Variants of a nanobody against Streptomyces disulfide bond formation protein DsbA

Target, DsbA: MNDSSTARPAPVVLEVWCDLQCPDCRDALADLRALRARYGDRLEPRLRHFPLEKNKHAFAAAQAAEEAAEQGAAWPYVEAVLGRVEELNRGGEDFLVSVARELGLDAEEFDTALIDGRHILIVDADQAEGKAIGVTGTPTYVIGGERLDGGKSQEGLRGRIEEIADRLLAERA

Starting nanobody, numbered sequentially along the chain: DVQLQESGGGLVQAGGSLRLSCAASGSISFFMILGWWRQAPGKEREFVARIITQGKPSLADSVKGRFTISIDSAENTLALQMNRLKPEDTAVYYCFAADFGQYWGQGTQVTVSS

A model of the two together, with the target as the first chain:
Amino acid sequence: MNDSSTARPAPVVLEVWCDLQCPDCRDALADLRALRARYGDRLEPRLRHFPLEKNKHAFAAAQAAEEAAEQGAAWPYVEAVLGRVEELNRGGEDFLVSVARELGLDAEEFDTALIDGRHILIVDADQAEGKAIGVTGTPTYVIGGERLDGGKSQEGLRGRIEEIADRLLAERA
Amino acid sequence: DVQLQESGGGLVQAGGSLRLSCAASGSISFFMILGWWRQAPGKEREFVARIITQGKPSLADSVKGRFTISIDSAENTLALQMNRLKPEDTAVYYCFAADFGQYWGQGTQVTVSS
């Protein structure tokens, strides 16, 4: 019997506020893998942009991640860039386009998007919202209205995310 | 950790066909990018085909019209159907998957004799 009449609750949204030149954001990706394994599609990670002013290429990287999102591959793109921050530091926009090519994405569209600035307003709006809710560093998580500031220790932070997710899912059951 | 295992490689005459399969240790539907890359001796690894989840497939120009990439949800595998094979298609073929990490298979050899 494959027929299910049980409605699934709406997914719990986990906002992940990132700067793609910040190495600490790379460490958060292991937590996202674990959360995906535990919750499946009941927990939805959502990328939010918070390019730090000190990071020269972070704003361009955020725009490139938005283009990856339009192509359906936001998180693989983010992972690839964060895994090679040193190459981003050296190569800037050329590196960002090369990552798209390496992932089999439409790299010519990436180059066009960075030139025409089509994603600037989305990134600006995220950055402004992040400031308004008190984001001061990356990674920062928002789940269930609670802001969780990231750091080098990811294990304790994942535990707190799981507590909130479990509570929200139980309330919706 | 995610593990990917290719199968289906081998020796085939030019003009022939092969079907590669890639099994994943977890549900293949969780990955956002699934694809095949290949590496011939002395050359860099090159893109062959990929599927973005729920999107249309993309293939390298050199294989368009000959190769087809697909997901078999029932078998939990990614497949590459390779038709009208040429000696230039000789390479190790790697399964690739990405979500919040990148994962590569061990590779399977495809050899196309003239």

All structures and effects come from computational prediction of the interface, and none is measured in the laboratory.

Changing binder glycine 101 to proline is predicted to make binding far weaker than that of the starting design, which serves as the template. Gly101, in CDR3, only grazes target Arg33 and Glu79, yet the mutant cannot be placed reliably on the target. The loop may need the flexibility or small size of glycine.

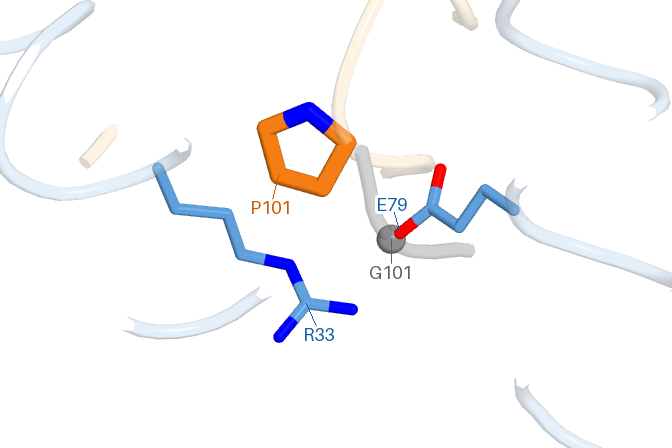
Glycine 101 to proline, with the old residue in gray, the new one in orange and target Arg33 and Glu79 in blue. Here and below, any dashes link polar atoms that lie close in one sampled model; the discussion ignores those that don't recur across predictions.

Converting serine 58 to asparagine is expected to leave binding about the same. Neither small polar side chain makes a lasting target contact from this CDR2 position, which probably explains the indifference. The template keeps serine.

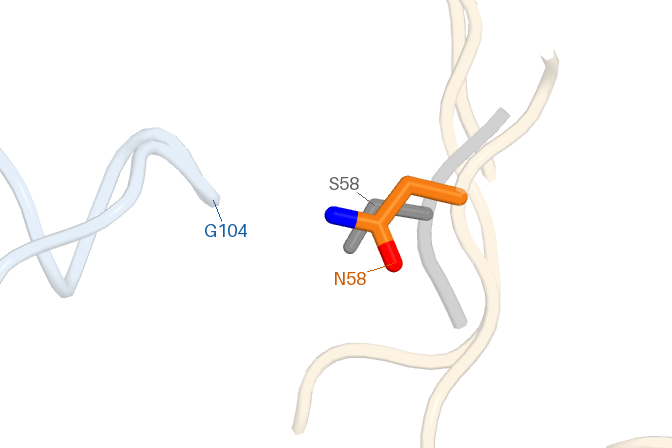
Serine 58 to asparagine, shown with target Gly104.

For aspartate 99 to asparagine with phenylalanine 100 to tyrosine, the computed effect on binding is strongly unfavorable. In the template's CDR3, Asp99 lightly brushes the target, while Phe100 nestles against target Leu32, Arg33, Arg36, Pro45 and Trp75. The mutant has no dependable bound structure, and the lost charge cannot be separated from the added hydroxyl. Neither change is kept.

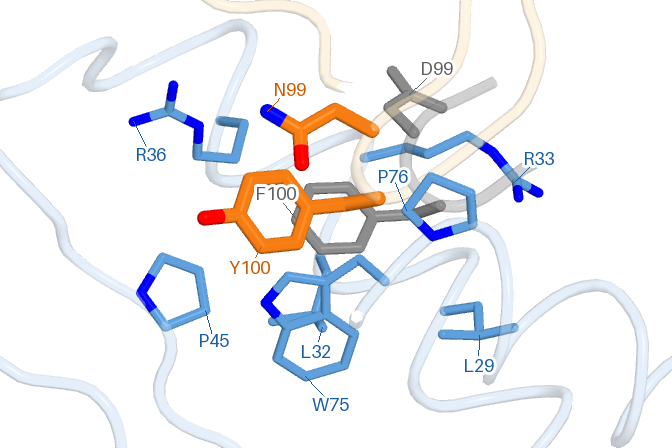
Aspartate 99 to asparagine and phenylalanine 100 to tyrosine, near target Leu32, Arg33, Arg36 and Trp75.

In predicted binding, changing phenylalanine 30 to aspartate and phenylalanine 100 to tyrosine makes the mutant inferior to the template. Phe30, in CDR1, rests on target Arg36 and Gly40, whereas Asp30 holds no contact, despite a charge that could pair with arginine. Tyr100 retains most of the ring's packing and has a backbone hydrogen bond to target Arg33. Lost packing at position 30 and a more polar ring at 100 are both plausible costs.

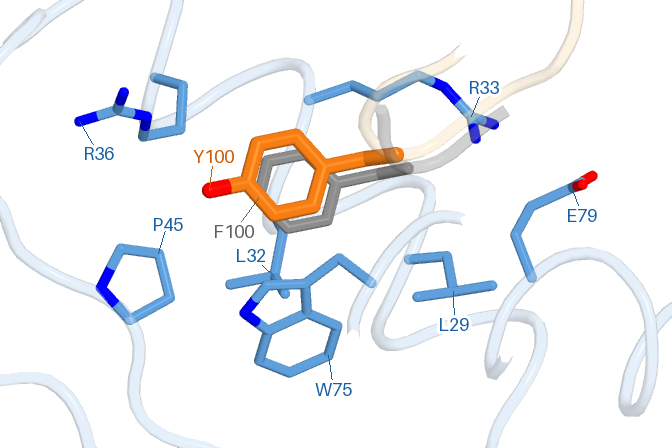
Phenylalanine 100 to tyrosine, among target Leu32, Arg33, Arg36, Pro45 and Trp75.

Introducing phenylalanine 96 to leucine together with tyrosine 103 to histidine is expected to lower binding sharply. In the template, these CDR3 residues reach separate sites: Phe96 lies against target Leu103, and Tyr103 hydrogen bonds to target Arg33. The shorter replacements might fall short of those partners, but the mutant's placement is too uncertain to tell.

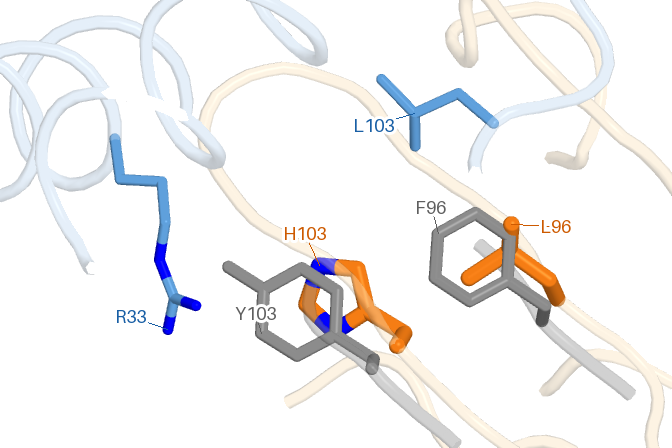
Phenylalanine 96 to leucine and tyrosine 103 to histidine, with target Arg33 and Leu103.

For phenylalanine 30 to methionine with methionine 32 to glutamine, both in CDR1, the modelled effect on binding is favorable. Met30 preserves the packing against target Arg36 and exchanges target Gly40 for Asp41. Gln32 still lies on target Trp75 and Pro76, and it adds contact with Ala73 and hydrogen bonds to the target backbone at Ala74 and Trp75. Its amide may account for the gain, although the two changes are not separated. This mutant becomes the template.

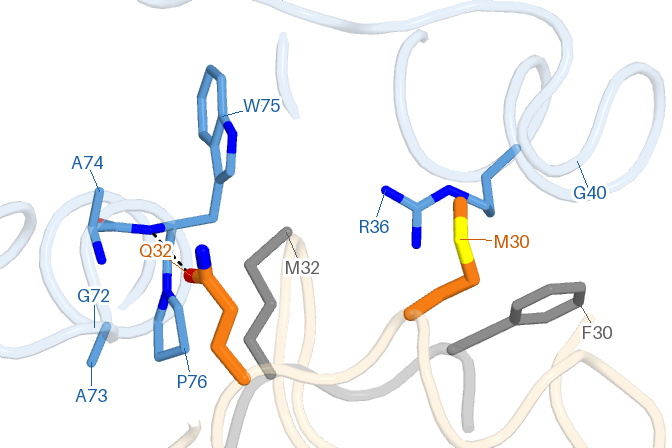
Phenylalanine 30 to methionine and methionine 32 to glutamine, with target Arg36 and Gly72 through Pro76.

Changing phenylalanine 100 to tyrosine and tyrosine 103 to histidine gives a predicted binder inferior to the template. Tyr100 keeps the backbone hydrogen bond to target Arg33 but stops packing against that residue, and His103 gives up the faint contact that Tyr103 has with it. Every mutant carrying Tyr100 fares worse, suggesting that the hydroxyl suits this largely nonpolar site poorly, though a second change is always present.

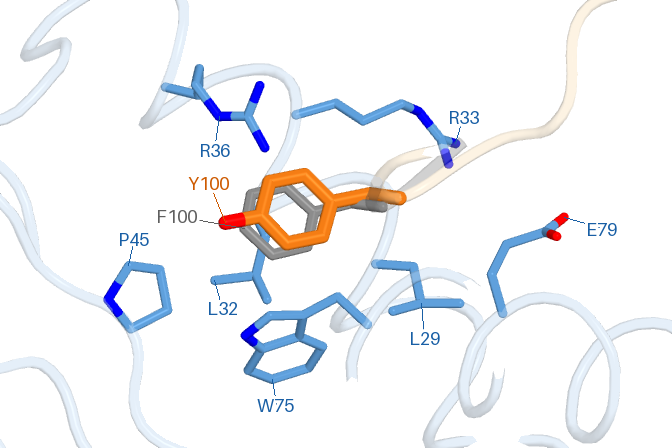
Phenylalanine 100 to tyrosine, with target Leu29, Leu32, Arg33, Arg36 and Trp75.

Converting serine 58 to lysine is expected to raise binding. Where serine has no stable partner, Lys58 hydrogen bonds to the backbone of target Leu105, in a loop. Binder Met30 also gains a backbone hydrogen bond to target Arg36. Since the shorter asparagine makes no difference here, the reach of lysine probably matters. Lys58 joins the template.

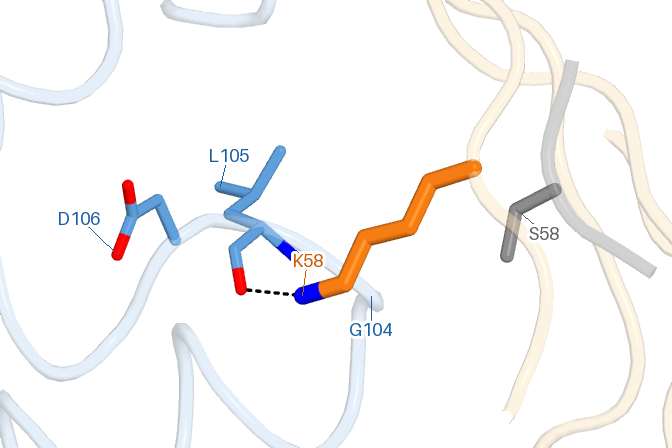
Serine 58 to lysine, beside target Gly104, Leu105 and Asp106.

For glutamine 32 to aspartate with glycine 101 to leucine, the computed effect on binding is unfavorable. Asp32 touches only target Pro76, and its carboxylate cannot donate hydrogen bonds as the glutamine amide can. Leu101 settles against target Arg33, and neighboring contacts shift: binder Asp99 moves its salt bridge from target Arg36 to Arg33, while binder Phe100 loses a hydrogen bond to Arg33 and Tyr103 gains one. Either the thinner CDR1 contact or the disturbed CDR3 could be responsible.

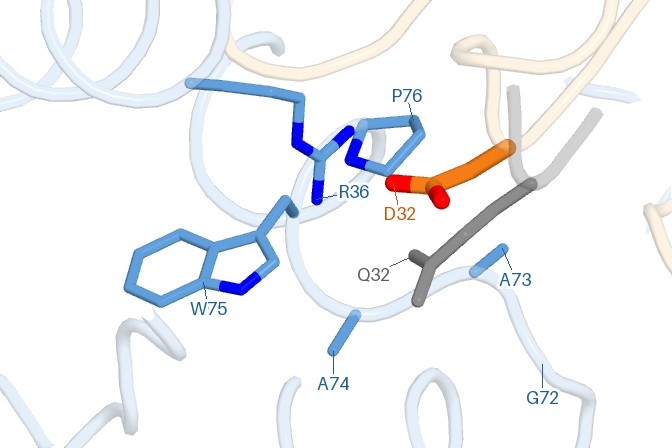
Glutamine 32 to aspartate, with target Arg36 and Gly72 through Pro76.

In modelled binding, changing glutamine 32 to leucine leaves the mutant inferior to the template. Leucine still covers target Trp75 and Pro76 but lacks the Ala73 contact and the backbone hydrogen bonds. The salt bridge from binder Asp99 to target Arg36 also disappears. Leucine's nonpolar packing apparently does not repay these losses.

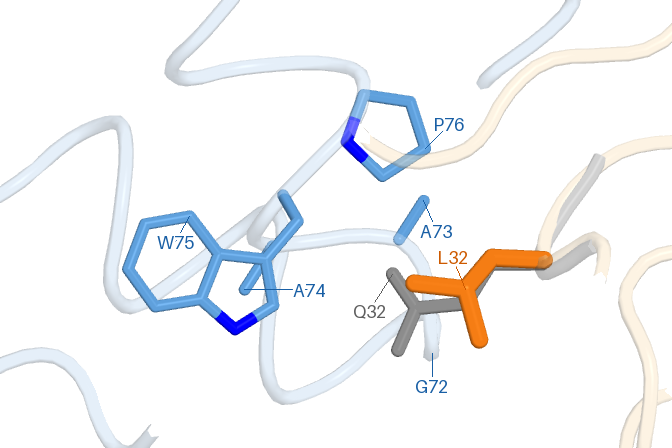
Glutamine 32 to leucine, beside target Ala73, Ala74, Trp75 and Pro76.

Introducing glutamine 32 to isoleucine together with threonine 53 to asparagine is predicted to raise binding. Ile32 sits on target Trp75 and Pro76 without glutamine's hydrogen bonds, while Asn53, in CDR2, bonds to the backbone of target Gly72, which threonine does not engage. Binder Phe100 gains contact with target Leu29, although the Asp99 salt bridge and the backbone hydrogen bonds of binder Met30 and Phe100 are lost. The benefit could come from the new CDR2 bond, the shape of isoleucine or both. Both changes enter the template.

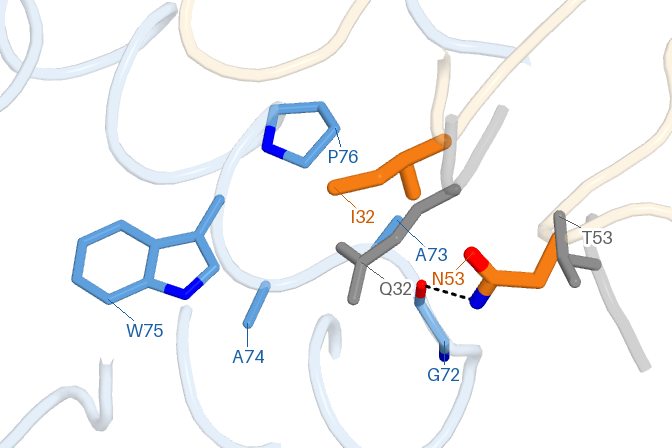
Glutamine 32 to isoleucine and threonine 53 to asparagine, along target Gly72 through Pro76.

For isoleucine 32 to valine with aspartate 99 to threonine, the predicted effect on binding is unfavorable. The smaller Val32 keeps target Pro76 but trades Trp75 for Ala73. Thr99, like aspartate, only skims the target, and binder Gln102 loses its hydrogen bond to target Glu79. Reduced cover of the tryptophan may contribute, but so may removing the charge at position 99.

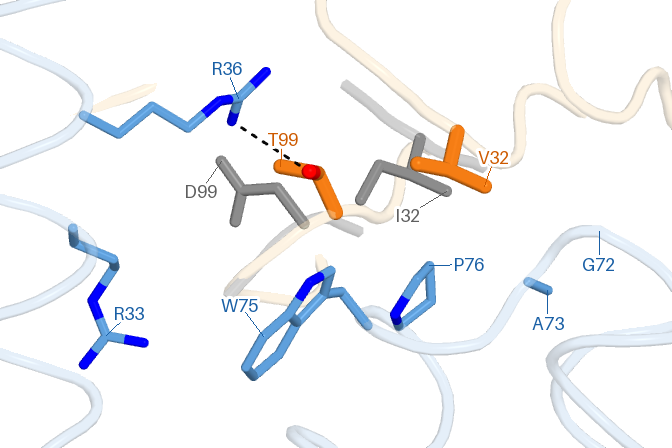
Isoleucine 32 to valine and aspartate 99 to threonine, with target Arg33, Ala73, Trp75 and Pro76.

Changing glycine 101 to threonine and glutamine 102 to glutamate makes the mutant far inferior to the template in computed binding. Gln102, in CDR3, hydrogen bonds to target Glu79, whereas Glu102 brings a negative charge close to that carboxylate. Thr101 gains a hydrogen bond to target Arg33, but binder Met30 and Phe100 lose their packing against target Arg36 and Leu29, respectively. Charge repulsion is a likely cause, perhaps compounded by the loss of glycine.

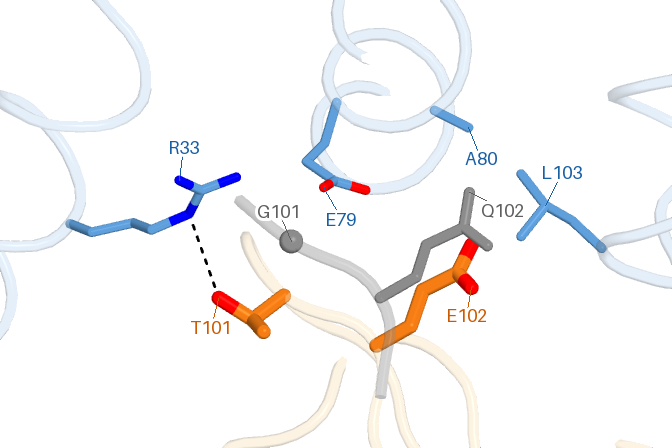
Glycine 101 to threonine and glutamine 102 to glutamate, with target Arg33, Glu79, Ala80 and Leu103.

Converting isoleucine 32 to leucine is expected to lower binding. Leucine holds on to target Pro76 but loses Trp75. Elsewhere, binder Phe100 exchanges its contact with target Leu29 for a backbone hydrogen bond to Arg33, and binder Ile52 picks up target Leu105. Because the two side chains are isomers, the result points to shape, with branching near the backbone apparently fitting this surface better.

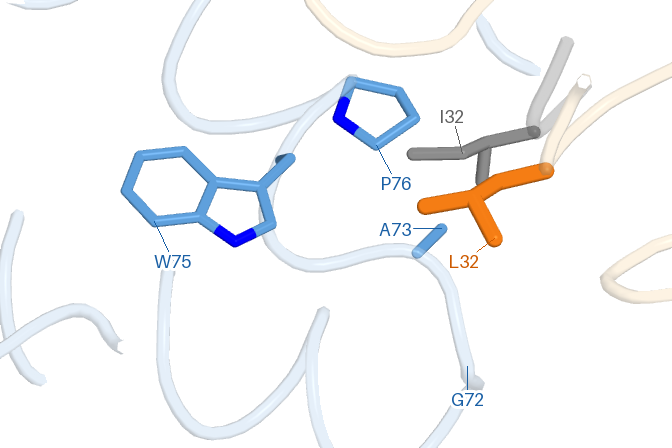
Isoleucine 32 to leucine, beside target Gly72, Ala73, Trp75 and Pro76.

For isoleucine 52 to leucine with phenylalanine 96 to threonine, the modelled effect on binding is strongly unfavorable. Ile52, in CDR2, presses against target Gly72, whereas Leu52 hardly reaches it, and neighboring Asn53 loses its hydrogen bond there. The small, polar Thr96 no longer meets target Leu103, and binder framework residue Trp37 shifts from that leucine to target Glu102. Two patches appear to loosen at once, so neither change can be blamed alone.

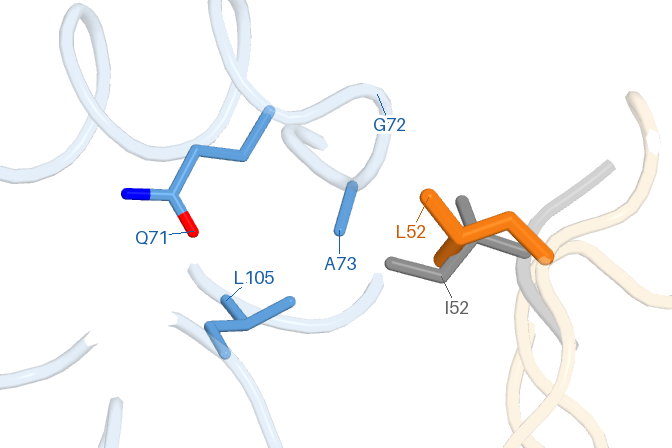
Isoleucine 52 to leucine, with target Gln71, Gly72, Ala73 and Leu105.

The best design overall is the template carrying Met30, Ile32, Asn53 and Lys58. Its interface is modelled with confidence, and it is predicted to bind far better than the starting nanobody.

Its sequence is: DVQLQESGGGLVQAGGSLRLSCAASGSISMFIILGWWRQAPGKEREFVARIINQGKPKLADSVKGRFTISIDSAENTLALQMNRLKPEDTAVYYCFAADFGQYWGQGTQVTVSS

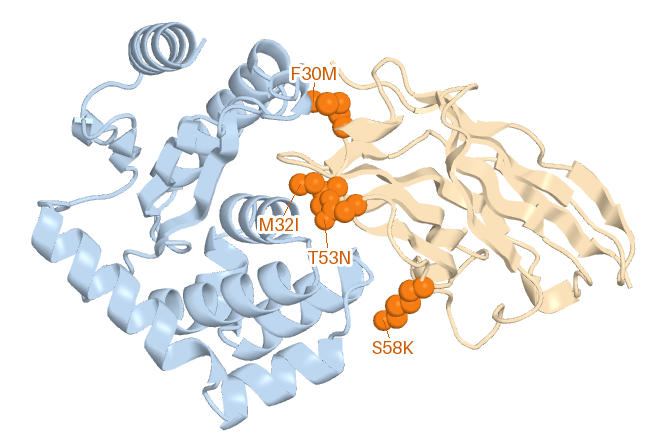
The final complex, with the target in pale blue, the binder in pale orange and side chains that differ from the start as orange spheres.

The predictions favor a binder that lays nonpolar side chains on the target's helices. Binder Phe100 occupies the site formed by target Leu29, Leu32, Arg33, Arg36, Pro45 and Trp75, while binder Phe96, Ile33 and Trp37 cover target Leu103. Position 30 does well with a side chain that can lie along target Arg36, such as methionine. At position 32, over target Trp75 and Pro76, isoleucine and glutamine each outperform leucine, apparently through shape and hydrogen bonding, respectively.

Around this core, the predictions favor polar side chains that reach the backbone of target loops: Arg50 to target Gly104, and Asn53 to target Gly72. Lys58 also helps, although its bond to target Leu105 is not evident in the final complex. In CDR3, they favor keeping Gly101, an uncharged Gln102 beside target Glu79, and Tyr103 near target Arg33. Proline at binder position 101 and leucine at 32 are disfavored on their own. On the weaker evidence of paired changes, so are tyrosine at 100, acidic residues at 30, 32 or 102, nonaromatic residues at 96, and replacements for Asp99 or Ile52.